# Side chain by side chain: a nanobody against S-adenosylmethionine tRNA ribosyltransferase

The target, S-adenosylmethionine tRNA ribosyltransferase from Bacteroidota (possibly a single domain): MQHYEEIATTILSTATHRGAEKSTCPSEIARMLFPDNWRNHMQDVREVATDLHKKGSVVITQKGVPVDVEHMKGPVRIKISKIN

The starting nanobody: EVQLVESGGGLVQPGGSLRLSCAASGRTSIINRMAWYRQAPGKGRELVAGIFSSGNILYADSVKGRFTISRDNAKNTLYLQMNSLRPEDTAVYYCAAIRLVRLPGPGGRAELIKYWGQGTLVTVSS

Computed backbone of the complex, before any changes:
């Protein structure tokens, strides 16, 4: 995927800065990296967030609860994963 | 590892300019992003600007159009040109180097390693 490292770095940096109790979202990440056409990059950001979730780096939530990534529809939040 | 030394901070009047420098040394080839952060008194540290190894650049909204991040690869030096300075830009400015790694252990999770300089103070005041 094009931009994977930039997106992953930005997701992790933003989520880490927010701490384990706060979150970010895909639109925030897309607007940071691709301000002129951020909507066109929303799917890429969601795909990288999903990969980071599968690798245990972040937790994707919906309405405050962890989401099943196979049923992920609509707005989501991204939090840094607590280790152990 | 990676060592970062900031310089160029000082006292400046509103509307003035400063250029910050960050000399990087050590294993700089492993770095994915160089960045400037700042921390105002009583506030958390916030991202100001970053430049990826690809050359892509991002800025915080509060500094767009006033600050310019750049890099001199021959000198291993990161710059922040700060124009039209305002009192709210007063902060300690930190250079950071960010490495994206895959940690050993279950799942092989992706993580960031951040290297920080000691900071340089910028004061914008009449």
């Amino acid at each position: 995927m094009q931009h994977y490292e930039e997106i992953a770095t930005t997701i992790l940096s933003t989520a880490t800065h927010r701490g384990a109790e706060k979150s970010t979202c895909p639109s925030e990440i897309a607007r940071m990296l691709f301000p002129d056409n951020w909507r066109n990059h929303m799917q890429d950001v969601r795909e990288v967030a999903t990969d980071l979730h599968k690798k245990g780096s972040v937790v994707i939530t919906q309405k405050g609860v962890p989401v099943d990534v196979e049923h992920m529809k609509g707005p989501v939040r991204i939090k840094i994963s607590k280790i152990n | 590892e990676v060592q970062l030394v900031e310089s160029g901070g000082g006292l400046v009047q509103p509307g003035g300019s400063l250029r910050l420098s960050c000399a990087a040394s050590g294993r700089t080839s492993i770095i994915n992003r160089m960045a400037w952060y700042r921390q105002a008194p009583g506030k958390g540290r916030e991202l100001v600007a970053g430049i990826f190894s690809s050359g892509n650049i991002l800025y915080a909204d509060s500094v767009k159009g006033r600050f310019t991040i750049s890099r001199d690869n021959a000198k291993n030096t990161l710059y922040l040109q700060m124009n039209s300075l305002r009192p709210e830009d007063t902060a300690v400015y930190y250079c950071a180097a960010i490495r994206l790694v895959r940690l050993p252990g279950p799942g092989g999770r992706a993580e960031l390693i951040k290297y920080w300089g000691q900071g340089t103070l910028v004061t914008v005041s009449s």

The site is mostly helical. Target residues E5, E6, T9, L12, S13 and H17 run along one stretch, M32 and L33 belong to another, and K55 leads into a loop at G56 and S57. Numbering is sequential along each chain, with no antibody scheme applied. Every structure and binding outcome here comes from computation, and nothing has been measured.

## 1. R33L

Binder R33, in CDR1, hydrogen-bonds to target S13. What happens when leucine replaces it?

Prediction: Computed binding goes up sharply, and this mutant becomes the running best.

The new leucine rests against target T9, which binder L112 stops touching. In the framework, Y37 gains a hydrogen bond to the target's S13 backbone, and both Y37 and R45 settle against target H17. A compact, uncharged side chain probably lets this face sit closer to the helix.

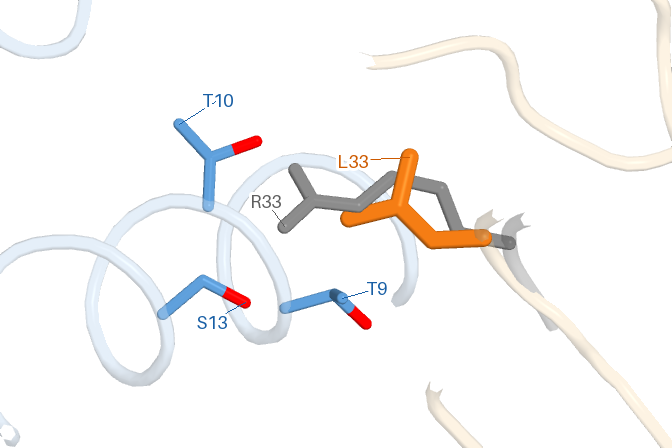
R33L beside target T9, T10 and S13, with the old side chain gray, the new one orange and target residues blue. Dashes in these pictures mark polar contacts in a single prediction; the description keeps to bonds found in a majority of the models.

## 2. L112S

In CDR3, L112 lies against target L12 and S13. Can a small polar serine do the job?

Prediction: The mutation is expected to reduce affinity greatly.

The nanobody adopts a different pose, with S112 hydrogen-bonding to target E28. Leucine may be a hydrophobic anchor for the earlier arrangement.

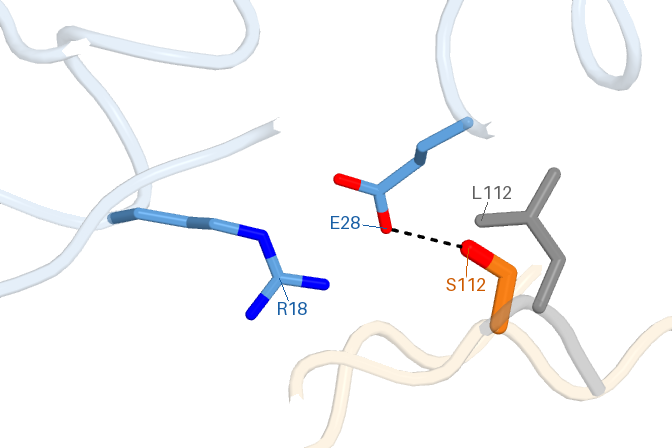
L112S near target R18 and E28, with the old binder overlaid on the new pose.

## 3. S54R+Y59I

In CDR2, S54 hydrogen-bonds to target E6, and Y59 pairs backbone to backbone with target M32. How do arginine and isoleucine compare?

Prediction: The pair is predicted to weaken binding, so R33L alone remains the running best.

I59 preserves the backbone bond, but R54 only grazes E6, and framework contacts around target S13 and H17 shift. Losing serine's hydrogen bond is a plausible cause, though the mutations are not separated here.

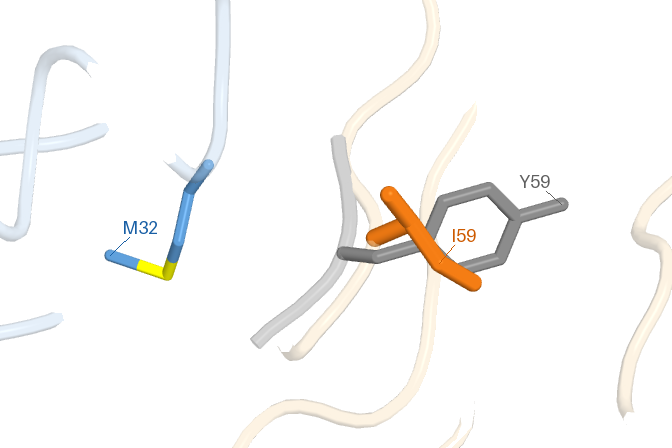
Y59I next to target M32.

## 4. G107T+A110L

CDR3's G107 only brushes target K55, while A110 hydrogen-bonds through its backbone to target S57. What do larger side chains do here?

Prediction: The predicted effect is positive, and both mutations join R33L in the running best.

T107 contacts K55 and hydrogen-bonds to its backbone. L110 keeps the S57 bond and reaches target Y4, L52 and K55. Both seem to fill unused space, so neither can take sole credit.

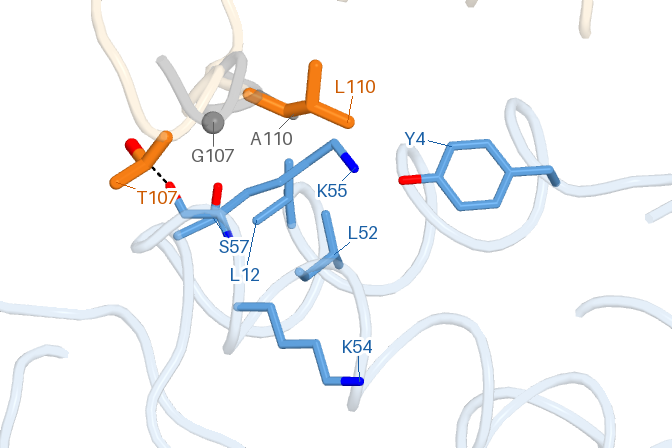
G107T+A110L among target Y4, L52, K55 and S57.

## 5. T28L

T28 in CDR1 has no lasting contact with the target. Does leucine change that?

Prediction: Computed binding is essentially unchanged, and the mutation is not kept.

L28 finds no steady partner either, presumably because it lies outside the interface.

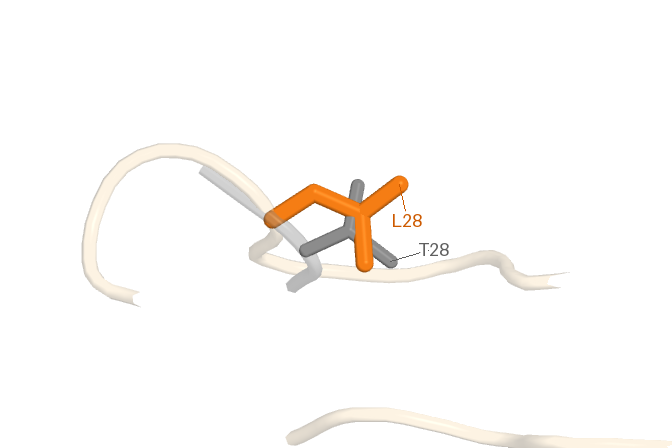
T28L, with no target residue near enough to draw.

## 6. Y59V

Binder Y59 shares a backbone hydrogen bond with target M32. Does swapping its ring for valine matter?

Prediction: Expected affinity holds level, and Y59 stays.

The bond survives, as it does with isoleucine, likely because it needs no particular side chain. This also points toward S54R as the liability in mutant 3.

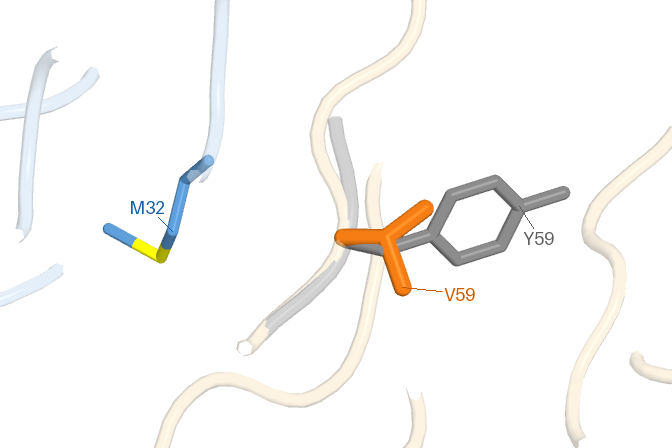
Y59V alongside target M32.

## 7. F52R+R109Y

F52 in CDR2 touches target E6, T9 and L33. R109 in CDR3 hydrogen-bonds to the target's G56 backbone and lies along G56, S57 and I83. What if the ring becomes arginine and the arginine becomes tyrosine?

Prediction: Computed binding goes down steeply.

No reliable pose emerges, so the new contacts are unknown. Both mutations replace well-connected residues, and either could be responsible.

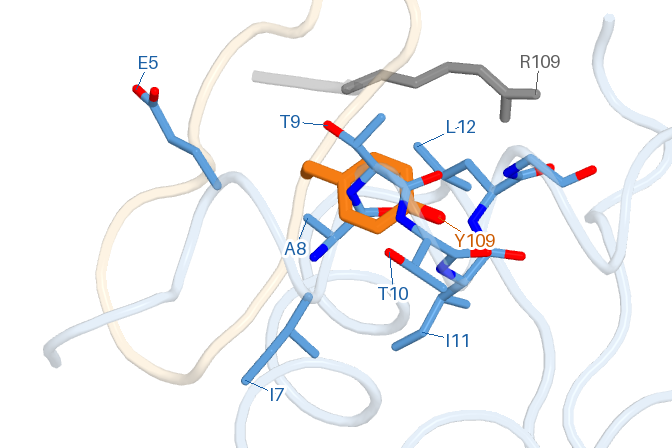
R109Y, with the mutant overlaid on the earlier pose, shown with target residues including E5, T9 and L12.

## 8. L58I

CDR2's L58 nestles among target T10, M32 and L33. Is its isomer equivalent?

Prediction: The predicted effect is neutral, and the running best keeps leucine.

I58 holds M32 and L33 but loses T10. Binder Y59's backbone bond and binder D61's contact with target R31 also disappear. Covering the two hydrophobic residues may be what counts most.

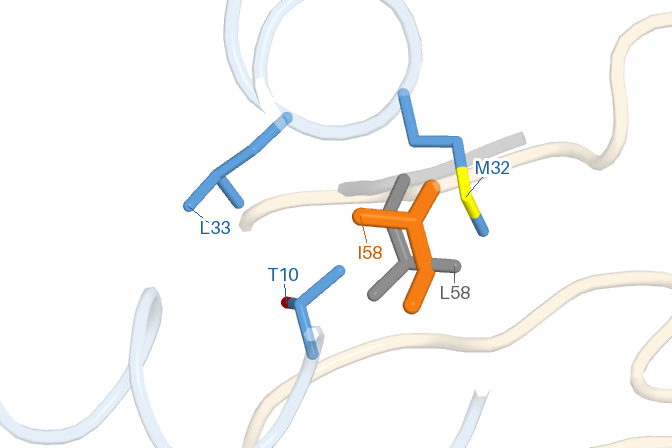
L58I with target T10, M32 and L33.

## 9. N56R+L110M

N56 in CDR2 touches and hydrogen-bonds to target E6, while CDR3's L110 meets target Y4, L52 and K55. What comes of two longer, more flexible side chains?

Prediction: Modelled affinity stays about the same, and neither mutation is carried forward.

R56 forms a salt bridge with E6 and reaches target F34. M110 keeps the backbone bond to target S57 but loses Y4, and binder D61 leaves target R31. Gains and losses may cancel, or each may be minor.

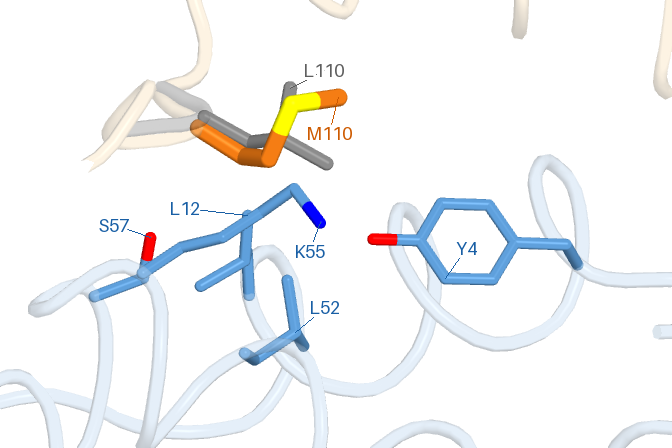
L110M near target Y4, L52, K55 and S57.

## 10. S54V+L58K

Binder S54 hydrogen-bonds to target E6, and binder L58 covers target T10, M32 and L33. What if the first turns hydrophobic and the second charged?

Prediction: This mutant is predicted to weaken binding considerably.

V54 has no steady contact, and K58 merely skims M32. Binder L33 loses target T9, and binder Y37 loses target S13 and H17. A charge on a hydrophobic patch, a missing hydrogen bond, or both could be loosening this face.

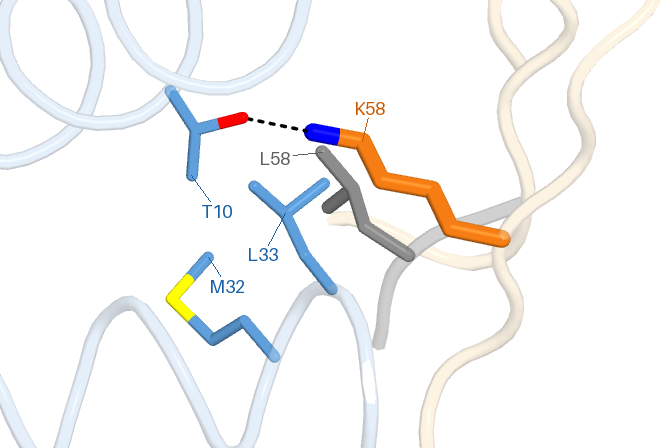
L58K beside target T10, M32 and L33.

## 11. L100Y

L100 in CDR3 leans on target E5. How does tyrosine, with its ring and hydroxyl, fare?

Prediction: The predicted effect is strongly negative.

Y100 hydrogen-bonds to E5 and touches both E5 and T9, and binder D61 gains a salt bridge to target R31. However, binder T107 loses its bond to target K55, and binder R109 loses target S57. The ring may displace CDR3, but the contacts alone do not explain so large a drop.

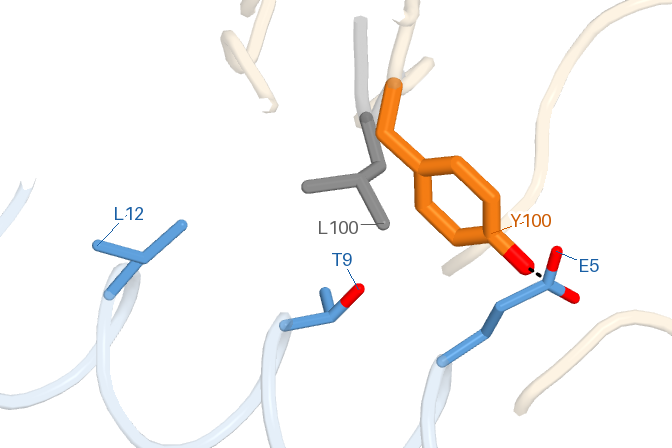
L100Y with target E5, T9 and L12.

## 12. F52M+N56L

Binder F52 spans target E6, T9 and L33, and binder N56 hydrogen-bonds to E6. Can methionine and leucine stand in?

Prediction: The pair is expected to reduce affinity.

M52 retains E6 and T9 but misses target L33. L56 touches target E6, L33 and F34, yet its side chain cannot hydrogen-bond. The added contact apparently fails to make up for the lost ring, the lost bond, or both.

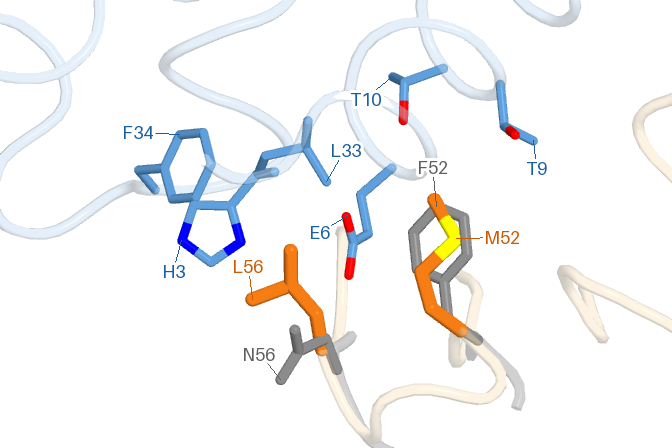
F52M+N56L among target E6, T9, L33 and F34.

## 13. F52L+L110G

Binder F52 sits on target E6, T9 and L33, and binder L110 on target Y4, L52 and K55. What follows from shrinking both?

Prediction: Modelled affinity decreases sharply.

The nanobody cannot be placed with confidence. Glycine removes a side chain and makes the loop more flexible, while leucine offers less surface than phenylalanine, so two separate footholds may suffer at once.

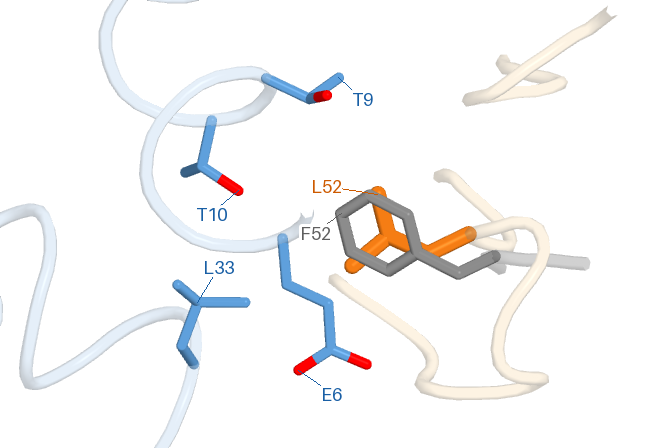
F52L near target E6, T9, T10 and L33.

## 14. L112W

Binder L112 contacts target L12 and S13. Is there room for tryptophan?

Prediction: Computed binding goes down by a wide margin.

There is no dependable pose to inspect, but the bulky indole probably crowds the helix. Together with the serine mutant, this suggests that both size and hydrophobicity matter here.

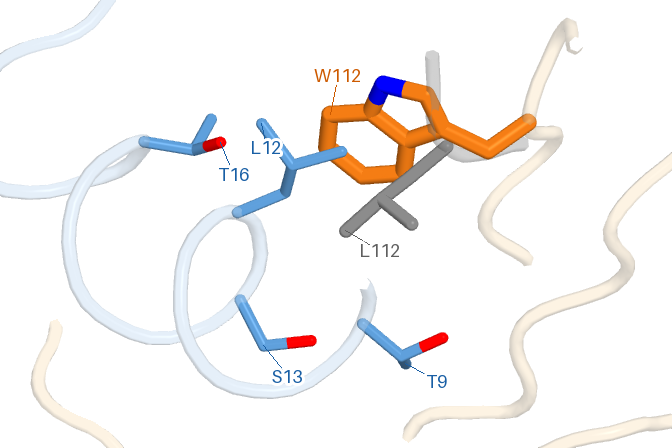
L112W overlaid on the earlier pose, with target T9, L12, S13 and T16.

## 15. L112I

How does isoleucine handle binder L112's contacts with target L12 and S13?

Prediction: Expected affinity is about the same, and L112 remains in the running best.

I112 keeps both contacts. The position seems to accept different branching when volume and hydrophobicity are preserved.

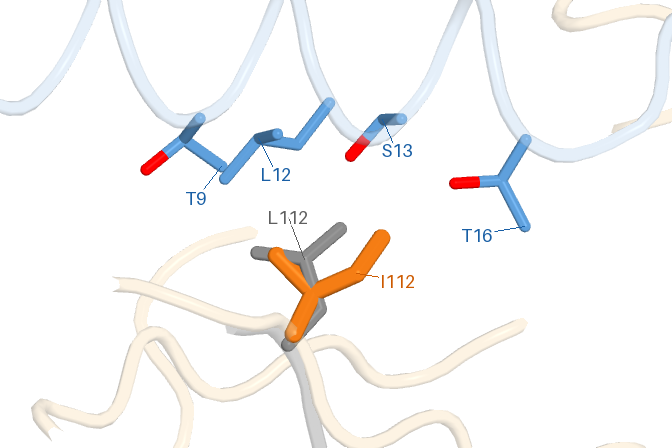
L112I against target T9, L12, S13 and T16.

## 16. F52W+R109V

Binder F52 meets target E6, T9 and L33, while binder R109 engages target G56, S57 and I83. What about a bigger ring paired with a short valine?

Prediction: The mutant is expected to reduce affinity severely.

Its pose is too uncertain to give contacts. Tryptophan may be too large, and valine's side chain lacks arginine's reach and hydrogen bonding, but their effects cannot be separated.

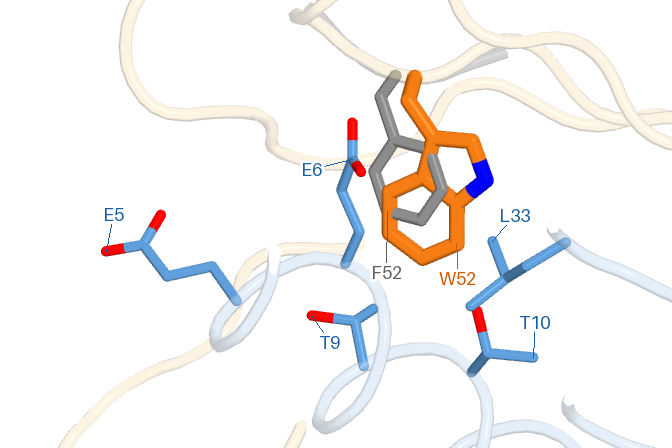
F52W with target E5, E6, T9, T10 and L33.

## 17. L58K+I113T

Binder L58 rests on target T10, M32 and L33, whereas CDR3's I113 has no regular target partner. What happens when both become polar?

Prediction: The predicted effect is large and negative.

K58 hardly reaches M32, and T113 remains without a partner. Binder Y37 and R45 both leave target H17, and Y37 loses its bond to target S13. The resemblance to mutant 10 implicates lysine, although L58K is never tested alone.

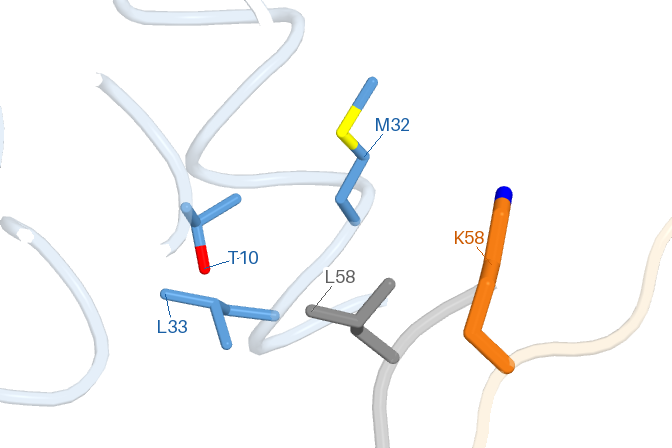
L58K facing target T10, M32 and L33.

## 18. F52N+S54R

Binder F52 covers target E6, T9 and L33, and binder S54 hydrogen-bonds to E6. Does a more polar, positively charged CDR2 suit this glutamate?

Prediction: Computed binding goes down substantially.

R54 does form a salt bridge with E6, but N52 makes only glancing contact with target E6 and L33. Binder Y37 and R45 lose target H17, and Y37's bond to target S13 breaks. The charge pair seemingly cannot offset the lost packing.

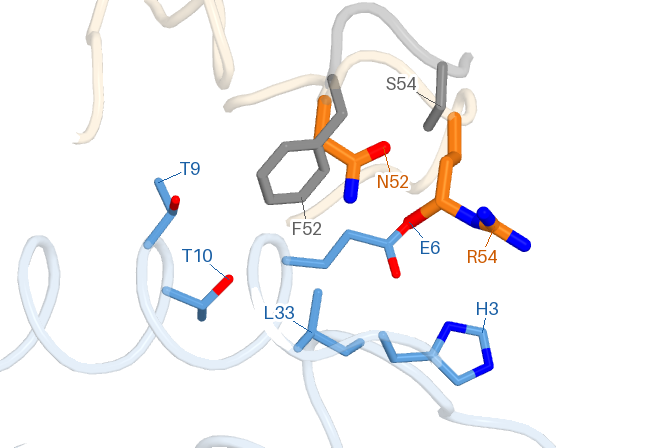
F52N+S54R near target E6, T9, T10 and L33.

## The best design and what the target wants

The overall best is mutant 4, carrying R33L+G107T+A110L. Its interface is modelled with confidence, and it is predicted to bind far more strongly than the start.

Its sequence: EVQLVESGGGLVQPGGSLRLSCAASGRTSIINLMAWYRQAPGKGRELVAGIFSSGNILYADSVKGRFTISRDNAKNTLYLQMNSLRPEDTAVYYCAAIRLVRLPGPTGRLELIKYWGQGTLVTVSS

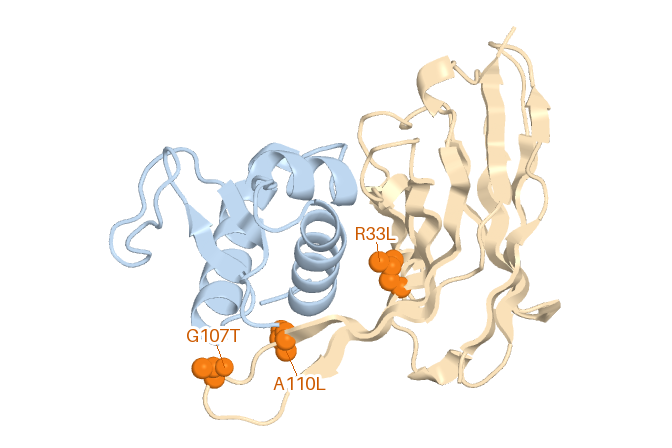
The final complex, with the target pale blue, the binder pale orange and the side chains that differ from the start as orange spheres.

Along the target's T9 to H17 stretch, the predictions favor medium-sized hydrophobic side chains on the binder: leucine over arginine at 33, and leucine or isoleucine at 112. Framework Y37, R45 and W116 add contacts around target H17.

In CDR2, they favor phenylalanine at 52 and leucine or isoleucine at 58 against target L33 and its neighbours, with polar S54 and N56 hydrogen-bonding to target E6. Arginine also appears tolerable at 56. In CDR3, they favor T107 and L110 together around target K55, with R109 retained beside target G56. Much of this rests on paired mutations, including every test of binder F52 and R109.

The predictions argue against serine or tryptophan at binder position 112, tyrosine at 100 and probably lysine at 58, while 28 and 59 look permissive. Overall they favor a close fit across the whole interface, since a new hydrogen bond or salt bridge can come with much weaker computed binding when contacts elsewhere give way.